The antibody Fv covered an exposed edge of the β-sheet of an acylphosphatase from Nitrospirota, together with the helix running beside it and parts of the nearby loops. This surface offered backbone groups along the edge strand, charged side chains of both signs and an accessible tryptophan. All structures and effects on binding were assessed by computation, not by experiment.

Target sequence: MPQIESIHIYVSGKVQGVGYRDFTQRRAADLQLKGYARNLADGRVEIEVEGERAKIEELVQSLRQGPPRSKVTAVDISWGPSSNRFHAFSIRS

Starting Fv: VH: EVQLVESGGGLVKPGGSLRLSCAASGFTFSNNDMNWVRQAPGKGLEWVGRIRTKARGYPTDYAAPVKGRFTISRDDSKNTLYLQMNSLKSEDTAVYYCTTRLFSIPTLTLPTYWGQGTLVTVSS VL: QSVLTQPPSVSGAPGQRVTISCTGSSSKLFYIFDVYWYQQLPGTAPKLIIYGDNERPSGVPDRFSASKSGPSASLAITGLQAEDEADYYCQSSDYKKPSDLVFGTGTKVTVL

Folding the sequences together gives this model.
Amino acid sequence: MPQIESIHIYVSGKVQGVGYRDFTQRRAADLQLKGYARNLADGRVEIEVEGERAKIEELVQSLRQGPPRSKVTAVDISWGPSSNRFHAFSIRS
Amino acid sequence: EVQLVESGGGLVKPGGSLRLSCAASGFTFSNNDMNWVRQAPGKGLEWVGRIRTKARGYPTDYAAPVKGRFTISRDDSKNTLYLQMNSLKSEDTAVYYCTTRLFSIPTLTLPTYWGQGTLVTVSS
Amino acid sequence: QSVLTQPPSVSGAPGQRVTISCTGSSSKLFYIFDVYWYQQLPGTAPKLIIYGDNERPSGVPDRFSASKSGPSASLAITGLQAEDEADYYCQSSDYKKPSDLVFGTGTKVTVL
Repeated sequence: MPQIESIHIYVSGKVQGVGYRDFTQRRAADLQLKGYARNLADGRVEIEVEGERAKIEELVQSLRQGPPRSKVTAVDISWGPSSNRFHAFSIRS
Repeated sequence: EVQLVESGGGLVKPGGSLRLSCAASGFTFSNNDMNWVRQAPGKGLEWVGRIRTKARGYPTDYAAPVKGRFTISRDDSKNTLYLQMNSLKSEDTAVYYCTTRLFSIPTLTLPTYWGQGTLVTVSS
Repeated sequence: QSVLTQPPSVSGAPGQRVTISCTGSSSKLFYIFDVYWYQQLPGTAPKLIIYGDNERPSGVPDRFSASKSGPSASLAITGLQAEDEADYYCQSSDYKKPSDLVFGTGTKVTVL
């Protein structure tokens, strides 16, 4: 049985108003990952995601690239045990 | 101006205890993770541990050499970070720094701020 | 335990270029995690000079630059100056225990 892990991510850079959350949701759905992405008032994007570690790592590599109009300057990751509380990957305001 | 000021260092015998404080000002303390980093005399930097924000439920993480002996806490109402050190060993002798990375947009800087450090000497 | 290995020392004459390597054990380390570089002048607290892939905080001159790929990161100092004489540390996360932060072993830069 694959172990479900959870990570919390702050993405910094030119990452709001560039389709970042939609990009993240699509990639997470393709990887069968659950969680959310939201814009923070300080200009970062906050992401929490749960799933298989290998799939999470694929998502993180995509997040470092980001969508074409973005410029990602940092991806700050906090790794921890899963809460298993998400049913889908959603965009939050 | 962002400031971090450590205090509480001193000389202690092996097996003893010591509590360090880090007074923070010039930023919203409660919104930022806080770390302790140490540096033994003439040696490199070593991460000690981290406490996250209230929004995350104040989770802590510790480096293996200190896990079970050191406890990190914070008081957001006093803008103060703490390190409780128990069962001290000679290898814990170091300057202890508190540090935080401010995440702000559209930052012209994203500095990691450090205090000046406080010296802990564990010697029999 | 993961280690970020740096050369103990590098040296160069004023105006020259020096590089400092930072190597982890996992081939995927810097594809997943950021690397940070700190300068520590004698008798002072460390100062962040590089974060993310190659971002400089305000006030850090553009003669400092960095790159990373897989298990390895590198800091470059061009136009070496006397004030660059310091200890330099990389920092990232432990690939196996990502909640843990890891500093590199440190490199002394000497200006000849």

Residues were numbered sequentially along each chain, without an antibody numbering scheme. Binder residues are marked VH or VL, and unmarked residues belong to the target. In the starting model, VL CDR-L1 lay against the helix at Glu57, Gln61 and Arg64, while CDR-L3 reached Arg53, Glu57 and Trp79. The VH loops met the sheet around His8, Arg44, Asp76 and Ser78. Each design was built on, and compared with, the best sequence up to that point, termed the parent.

Under VL p.Ser93Arg, predicted affinity for the target went up. The CDR-L3 serine had made no lasting contact, whereas the arginine donated a hydrogen bond to the backbone of Ile77. An edge strand leaves some backbone carbonyls without a partner in the sheet, and the long arginine side chain probably reached one that serine could not. This design became the parent.

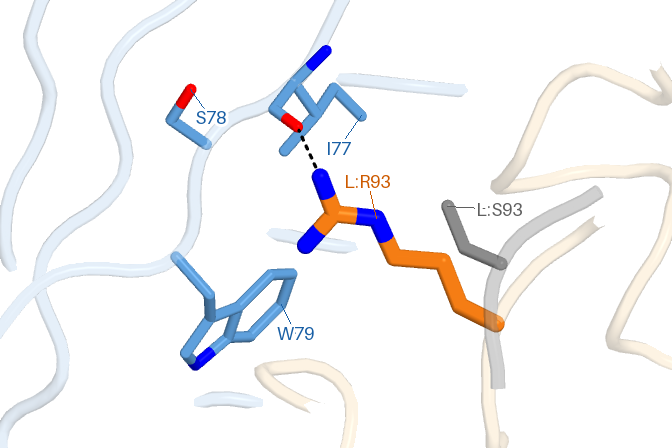
VL p.Ser93Arg beside Ile77, Ser78 and Trp79, with the old side chain in gray, the new one in orange and target residues in blue. The close-ups each come from a single predicted structure, whose polar contacts are dashed; the discussion ignores those that don't recur across predictions.

VH p.Arg56Tyr seemed, in the model, to diminish affinity greatly. In CDR-H2, the arginine had rested against His8, hydrogen-bonded to it and formed a salt bridge with Glu48, although it also lay near the like charge of Arg85. Tyrosine kept only the hydrogen bond to His8. Elsewhere, VH Ile105 lost contact with Asp42 and VL Tyr36 gained a hydrogen bond to Asp76. The lost packing and charge pairing apparently outweighed any relief from repulsion, and the parent was retained.

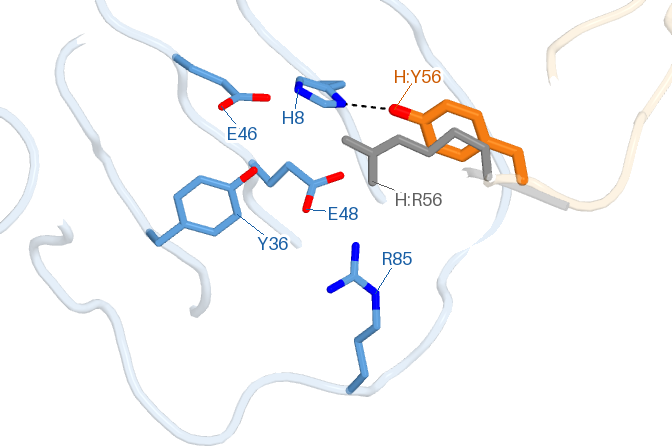
VH p.Arg56Tyr with the target's His8, Tyr36, Glu46, Glu48 and Arg85.

The VL p.Glu55Asp variant was predicted to be much less able to bind the target. The CDR-L2 glutamate had lain against Thr73, and the shorter aspartate exchanged that contact for a salt bridge with Lys71. VH Arg52 gained a hydrogen bond to Ser78, but backbone hydrogen bonds were lost between VL Asp53 and Thr73 and between VL Tyr31 and Arg64. Shortening the side chain may have shifted how the light chain sat, at a cost the new salt bridge did not repay. The mutation was not kept.

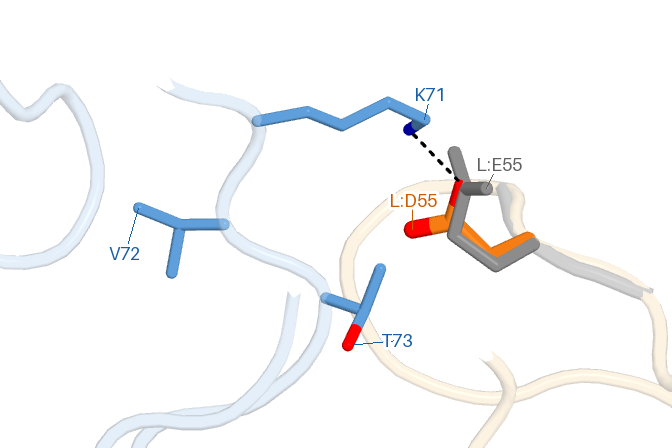
VL p.Glu55Asp near Lys71, Val72 and Thr73, with the parent laid onto the new pose.

There was reason to expect that VL p.Tyr36Asn would make binding much weaker. This CDR-L1 tyrosine had only grazed Asp76, yet the variant could not be placed on the target with confidence. So marginal a contact did not explain the result, although the ring may have helped to support the neighbouring loops. The parent was unchanged.

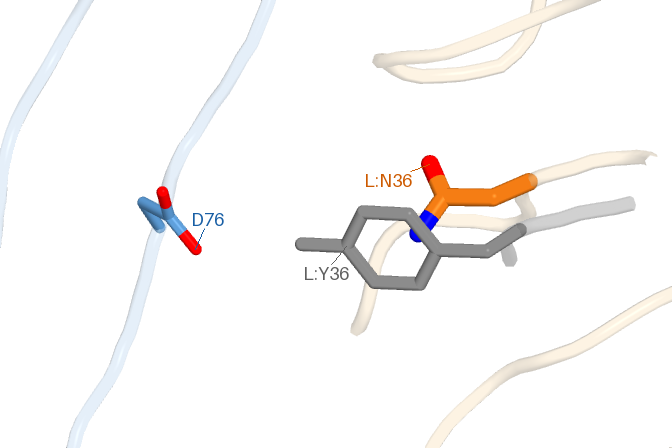
VL p.Tyr36Asn and the target's Asp76.

When VL p.Asp34Gln was made, predicted binding fell sharply. The CDR-L1 aspartate had bridged the helix and the edge strand, forming a salt bridge with Arg64 and a hydrogen bond with the backbone of Val75. No reliable complex was obtained with glutamine. Being longer and uncharged, it presumably could not reproduce this arrangement, and the aspartate stayed.

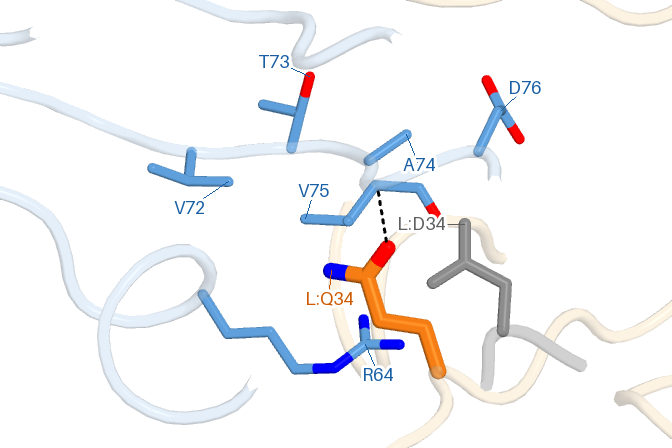
VL p.Asp34Gln with Arg64 and the stretch from Val72 to Asp76.

Under VL p.Glu55Arg, computed affinity dropped steeply. Arginine preserved the glutamate's contact with Thr73 but brought a positive charge close to Lys71. The backbone hydrogen bond between VL Asp53 and Thr73 was again lost, as were the hydrogen bond from VH Arg56 to His8 and the contact of VL Pro98 with Arg53. Repulsion probably contributed, although the earlier aspartate result suggested that length mattered here as well as charge. The design was set aside.

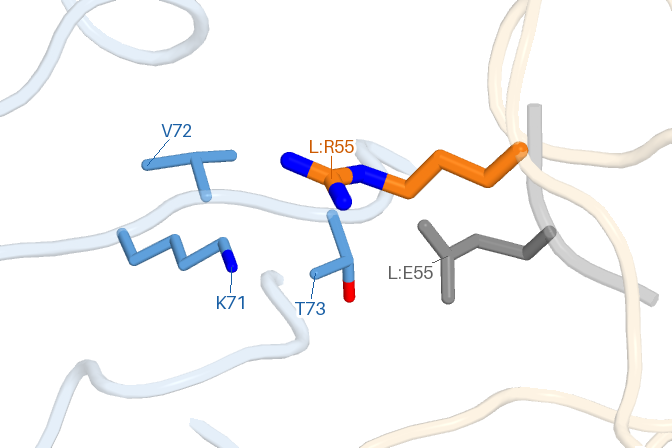
VL p.Glu55Arg beside Lys71, Val72 and Thr73.

VL p.Ile32Tyr + VL p.Ser99Asp appeared to diminish predicted affinity severely. In the parent, VL Ile32 had nestled against Glu57 and Gln61 on the helix, with a backbone hydrogen bond to Arg64, while VL Ser99 in CDR-L3 had only brushed Trp79. The variant had no dependable pose. A bulky ring might have crowded the helix, or the added charge might have been poorly accommodated near the tryptophan, but the effects could not be separated. Neither mutation was carried forward.

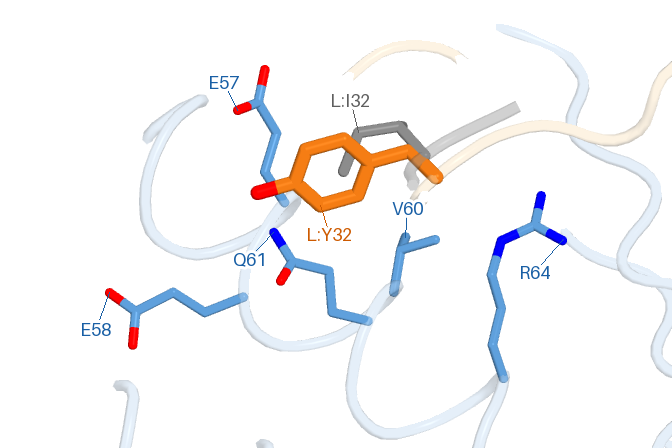
VL p.Ile32Tyr near Glu57, Val60, Gln61 and Arg64, with the variant laid onto the parent's pose.

The VL p.Asp34Leu variant was expected to be far less able to bind the target, and its position in the complex remained uncertain. Leucine is close to aspartate in size and branching, but its side chain can neither pair with Arg64 nor hydrogen-bond to the backbone of Val75. Together with the glutamine result, this suggested that the site needed a short, negatively charged group. The parent was kept.

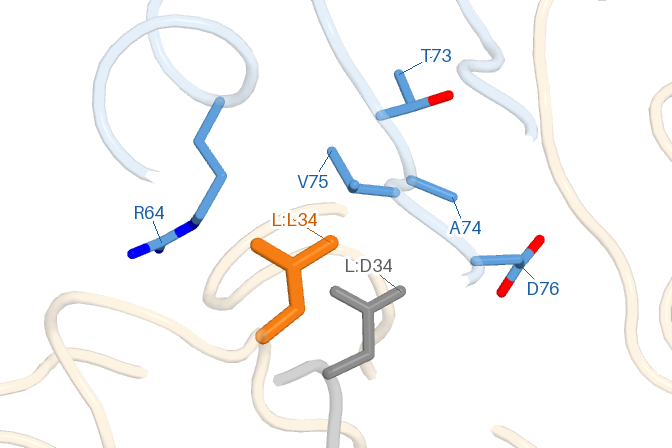
VL p.Asp34Leu with Arg64, Thr73, Ala74, Val75 and Asp76.

The modelling gave reason to expect that VL p.Glu55Lys would make binding far weaker. No trustworthy pose emerged to show what replaced the glutamate's contact with Thr73. Like arginine, lysine would have introduced a positive charge in the vicinity of Lys71. Glutamate was retained, its combination of reach and negative charge apparently suiting this site better than any of the substitutes.

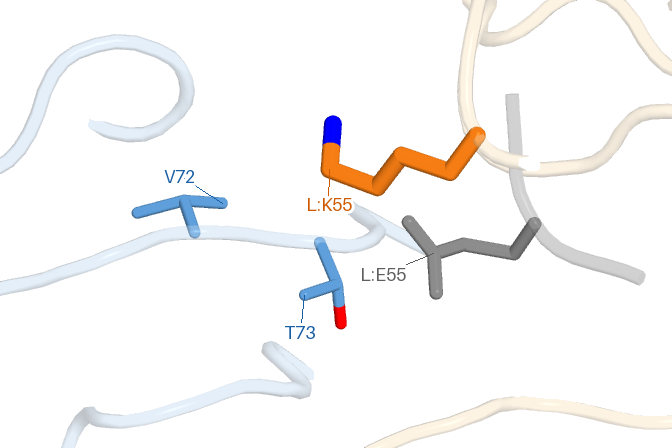
VL p.Glu55Lys next to Val72 and Thr73.

With VL p.Ser99Asn in the binder, predicted binding went up. Where serine had scarcely reached Trp79, asparagine lay against it and hydrogen-bonded to its backbone. VH Arg52 also engaged Ser78, although the hydrogen bonds from VH Arg56 to His8 and from VL Asp53 to Thr73 were lost, and VH Asp33 came near the like charge of Asp76. A slightly longer, neutral amide seemed well suited to the exposed backbone at this end of the strand. This design became the parent.

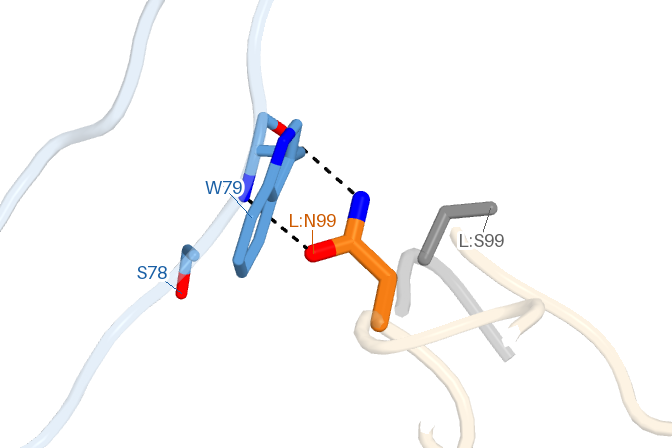
VL p.Ser99Asn beside Ser78 and Trp79.

Under VL p.Phe33Tyr, modelled affinity rose. The CDR-L1 phenylalanine had contacted Ile77 and Trp79. Tyrosine still leaned on Ile77 and now formed a hydrogen bond with Trp79, while a backbone hydrogen bond between VL Tyr95 and Arg53 disappeared. The added hydroxyl probably supplied a polar anchor without sacrificing the ring's fit against Ile77. The mutation was carried into the new parent.

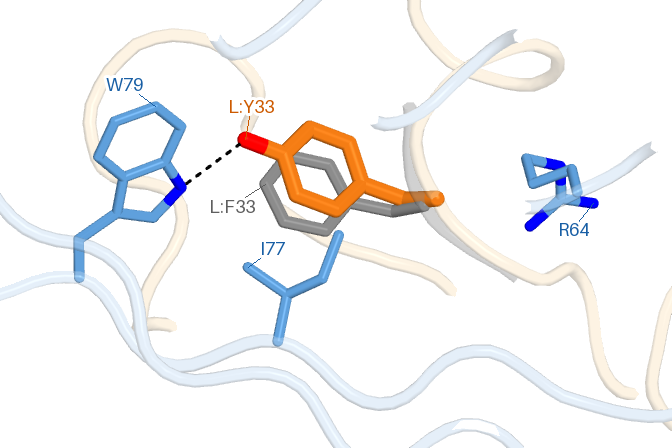
VL p.Phe33Tyr with Arg64, Ile77 and Trp79.

VH p.Phe103Tyr seemed to leave predicted affinity essentially intact. In CDR-H3, phenylalanine had lain across Ser12, Asp42, Gly43 and Arg44, and tyrosine covered the same patch apart from Gly43. VH Arg52 also stopped packing against Ser78. Here the hydroxyl found no hydrogen-bonding partner on the target, which may explain why it added nothing. The parent was not replaced.

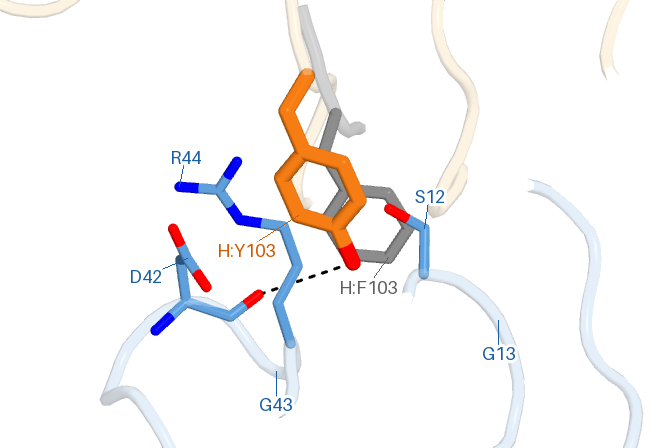
VH p.Phe103Tyr among Ser12, Gly13, Asp42, Gly43 and Arg44.

The VL p.Pro98Phe variant was computed to be much less able to bind the target. The CDR-L3 proline had sat against Trp79, whereas phenylalanine, despite its size, hardly met it. A new contact between VL Asn99 and Ser78 did not compensate. Proline restricts the backbone and presents a compact ring, so its removal may have cost both the shape of the loop and the fit to the tryptophan. The proline was kept.

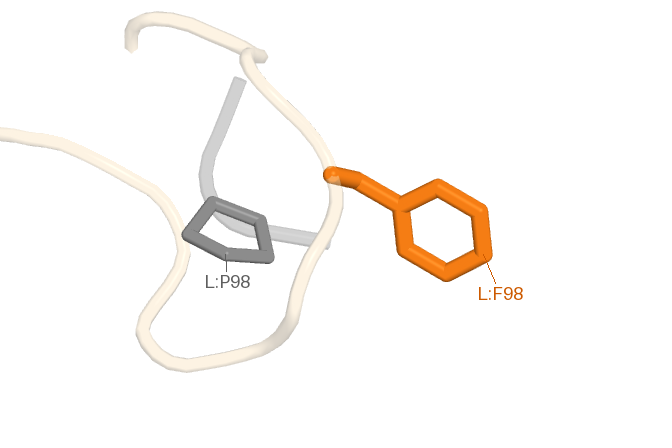
VL p.Pro98Phe with the parent laid onto the new pose, where no target residue was close enough to be drawn.

There was reason to expect that VL p.Tyr51Lys would make binding neither appreciably stronger nor weaker. This framework tyrosine had made only glancing contact with Thr73, and lysine hydrogen-bonded to that residue's backbone. VL Lys28 gained a salt bridge with Glu57, but VL Asp53 lost one with Arg64, and VL Asp34 lost its hydrogen bond to Val75. These and other gains and losses appeared to cancel, and the parent stood.

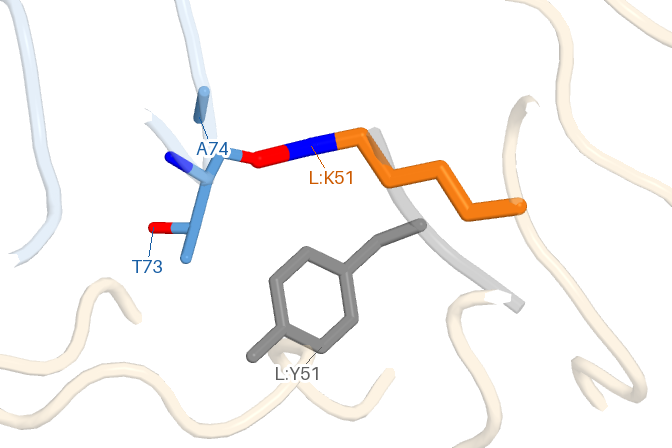
VL p.Tyr51Lys beside Thr73 and Ala74.

When VH p.Phe103Tyr + VL p.Tyr51Phe were introduced together, predicted binding increased. VL Phe51 settled against Thr73, which the tyrosine had hardly reached, and VH Tyr103 left the patch around Asp42 and Arg44 to rest on Ala74. VH Arg56 gained contact with Tyr10, while VL Glu55 came away from Thr73 and VL Asp53 lost its salt bridge with Arg64. Removing the hydroxyl may have let the VL ring approach the threonine more closely. Because the VH mutation alone had been neutral, the gain pointed to the VL mutation or to the combination, but VL p.Tyr51Phe was never examined by itself. Both were retained.

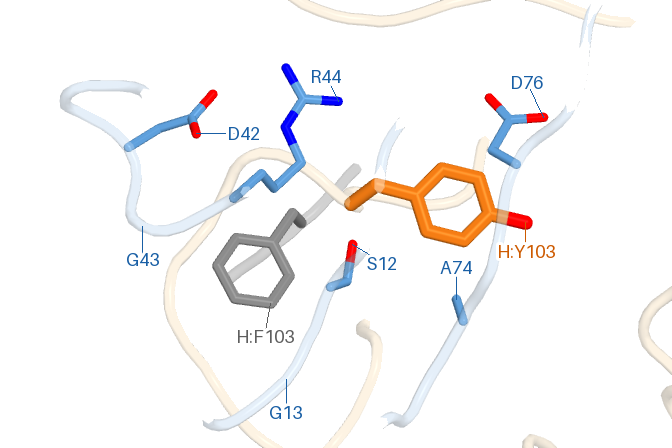
VH p.Phe103Tyr with Ser12, Asp42, Arg44, Ala74 and Asp76.

This design was the best overall, carrying VH p.Phe103Tyr + VL p.Phe33Tyr + VL p.Tyr51Phe + VL p.Ser93Arg + VL p.Ser99Asn. It was predicted to bind far more strongly than the starting Fv, and its interface was modelled with confidence.

Final Fv: VH: EVQLVESGGGLVKPGGSLRLSCAASGFTFSNNDMNWVRQAPGKGLEWVGRIRTKARGYPTDYAAPVKGRFTISRDDSKNTLYLQMNSLKSEDTAVYYCTTRLYSIPTLTLPTYWGQGTLVTVSS VL: QSVLTQPPSVSGAPGQRVTISCTGSSSKLFYIYDVYWYQQLPGTAPKLIIFGDNERPSGVPDRFSASKSGPSASLAITGLQAEDEADYYCQSRDYKKPNDLVFGTGTKVTVL

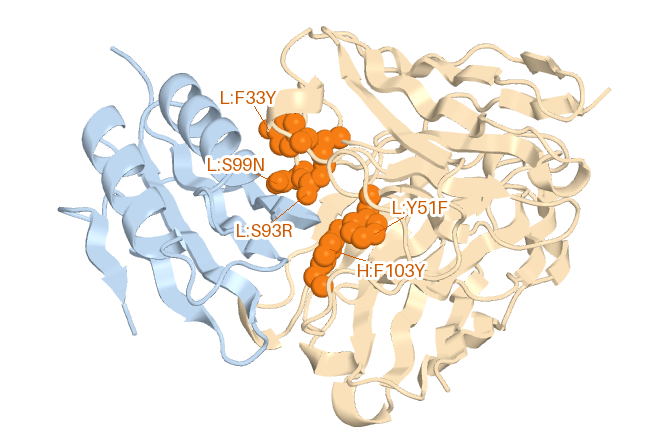
The whole final complex, with the target in pale blue, the binder in pale orange and the side chains that differed from the start as orange spheres.

Overall, the predictions favoured a binder that followed the edge strand from Thr73 to Trp79 and hydrogen-bonded to its exposed backbone. This called for a short acid at VL 34, linking Val75 to Arg64, a long arginine at VL 93 for Ile77, and a neutral amide at VL 99 for Trp79. In the final model, VL Arg93 and VH Arg52 both also paired with Asp76. Trp79 was best served by tyrosine at VL 33 and a compact proline at VL 98, while rings at VL 51 and VH 103, favoured as a pair, covered Thr73 and Ala74. On either side of the strand, the models preferred arginine at VH 56 against His8 and glutamate at VL 55, which finally paired with Lys71, and VL Ile32 remained against the helix.

The predictions argued against removing the charge at VL 34, shortening or reversing the charge of VL Glu55, and putting aromatic rings in place of VH Arg56 or VL Pro98. They also disfavoured shrinking VL Tyr36 to asparagine and combining tyrosine at VL 32 with aspartate at VL 99. A new salt bridge or hydrogen bond was not sufficient in itself, and seemed to help only when the core contacts along the strand were preserved.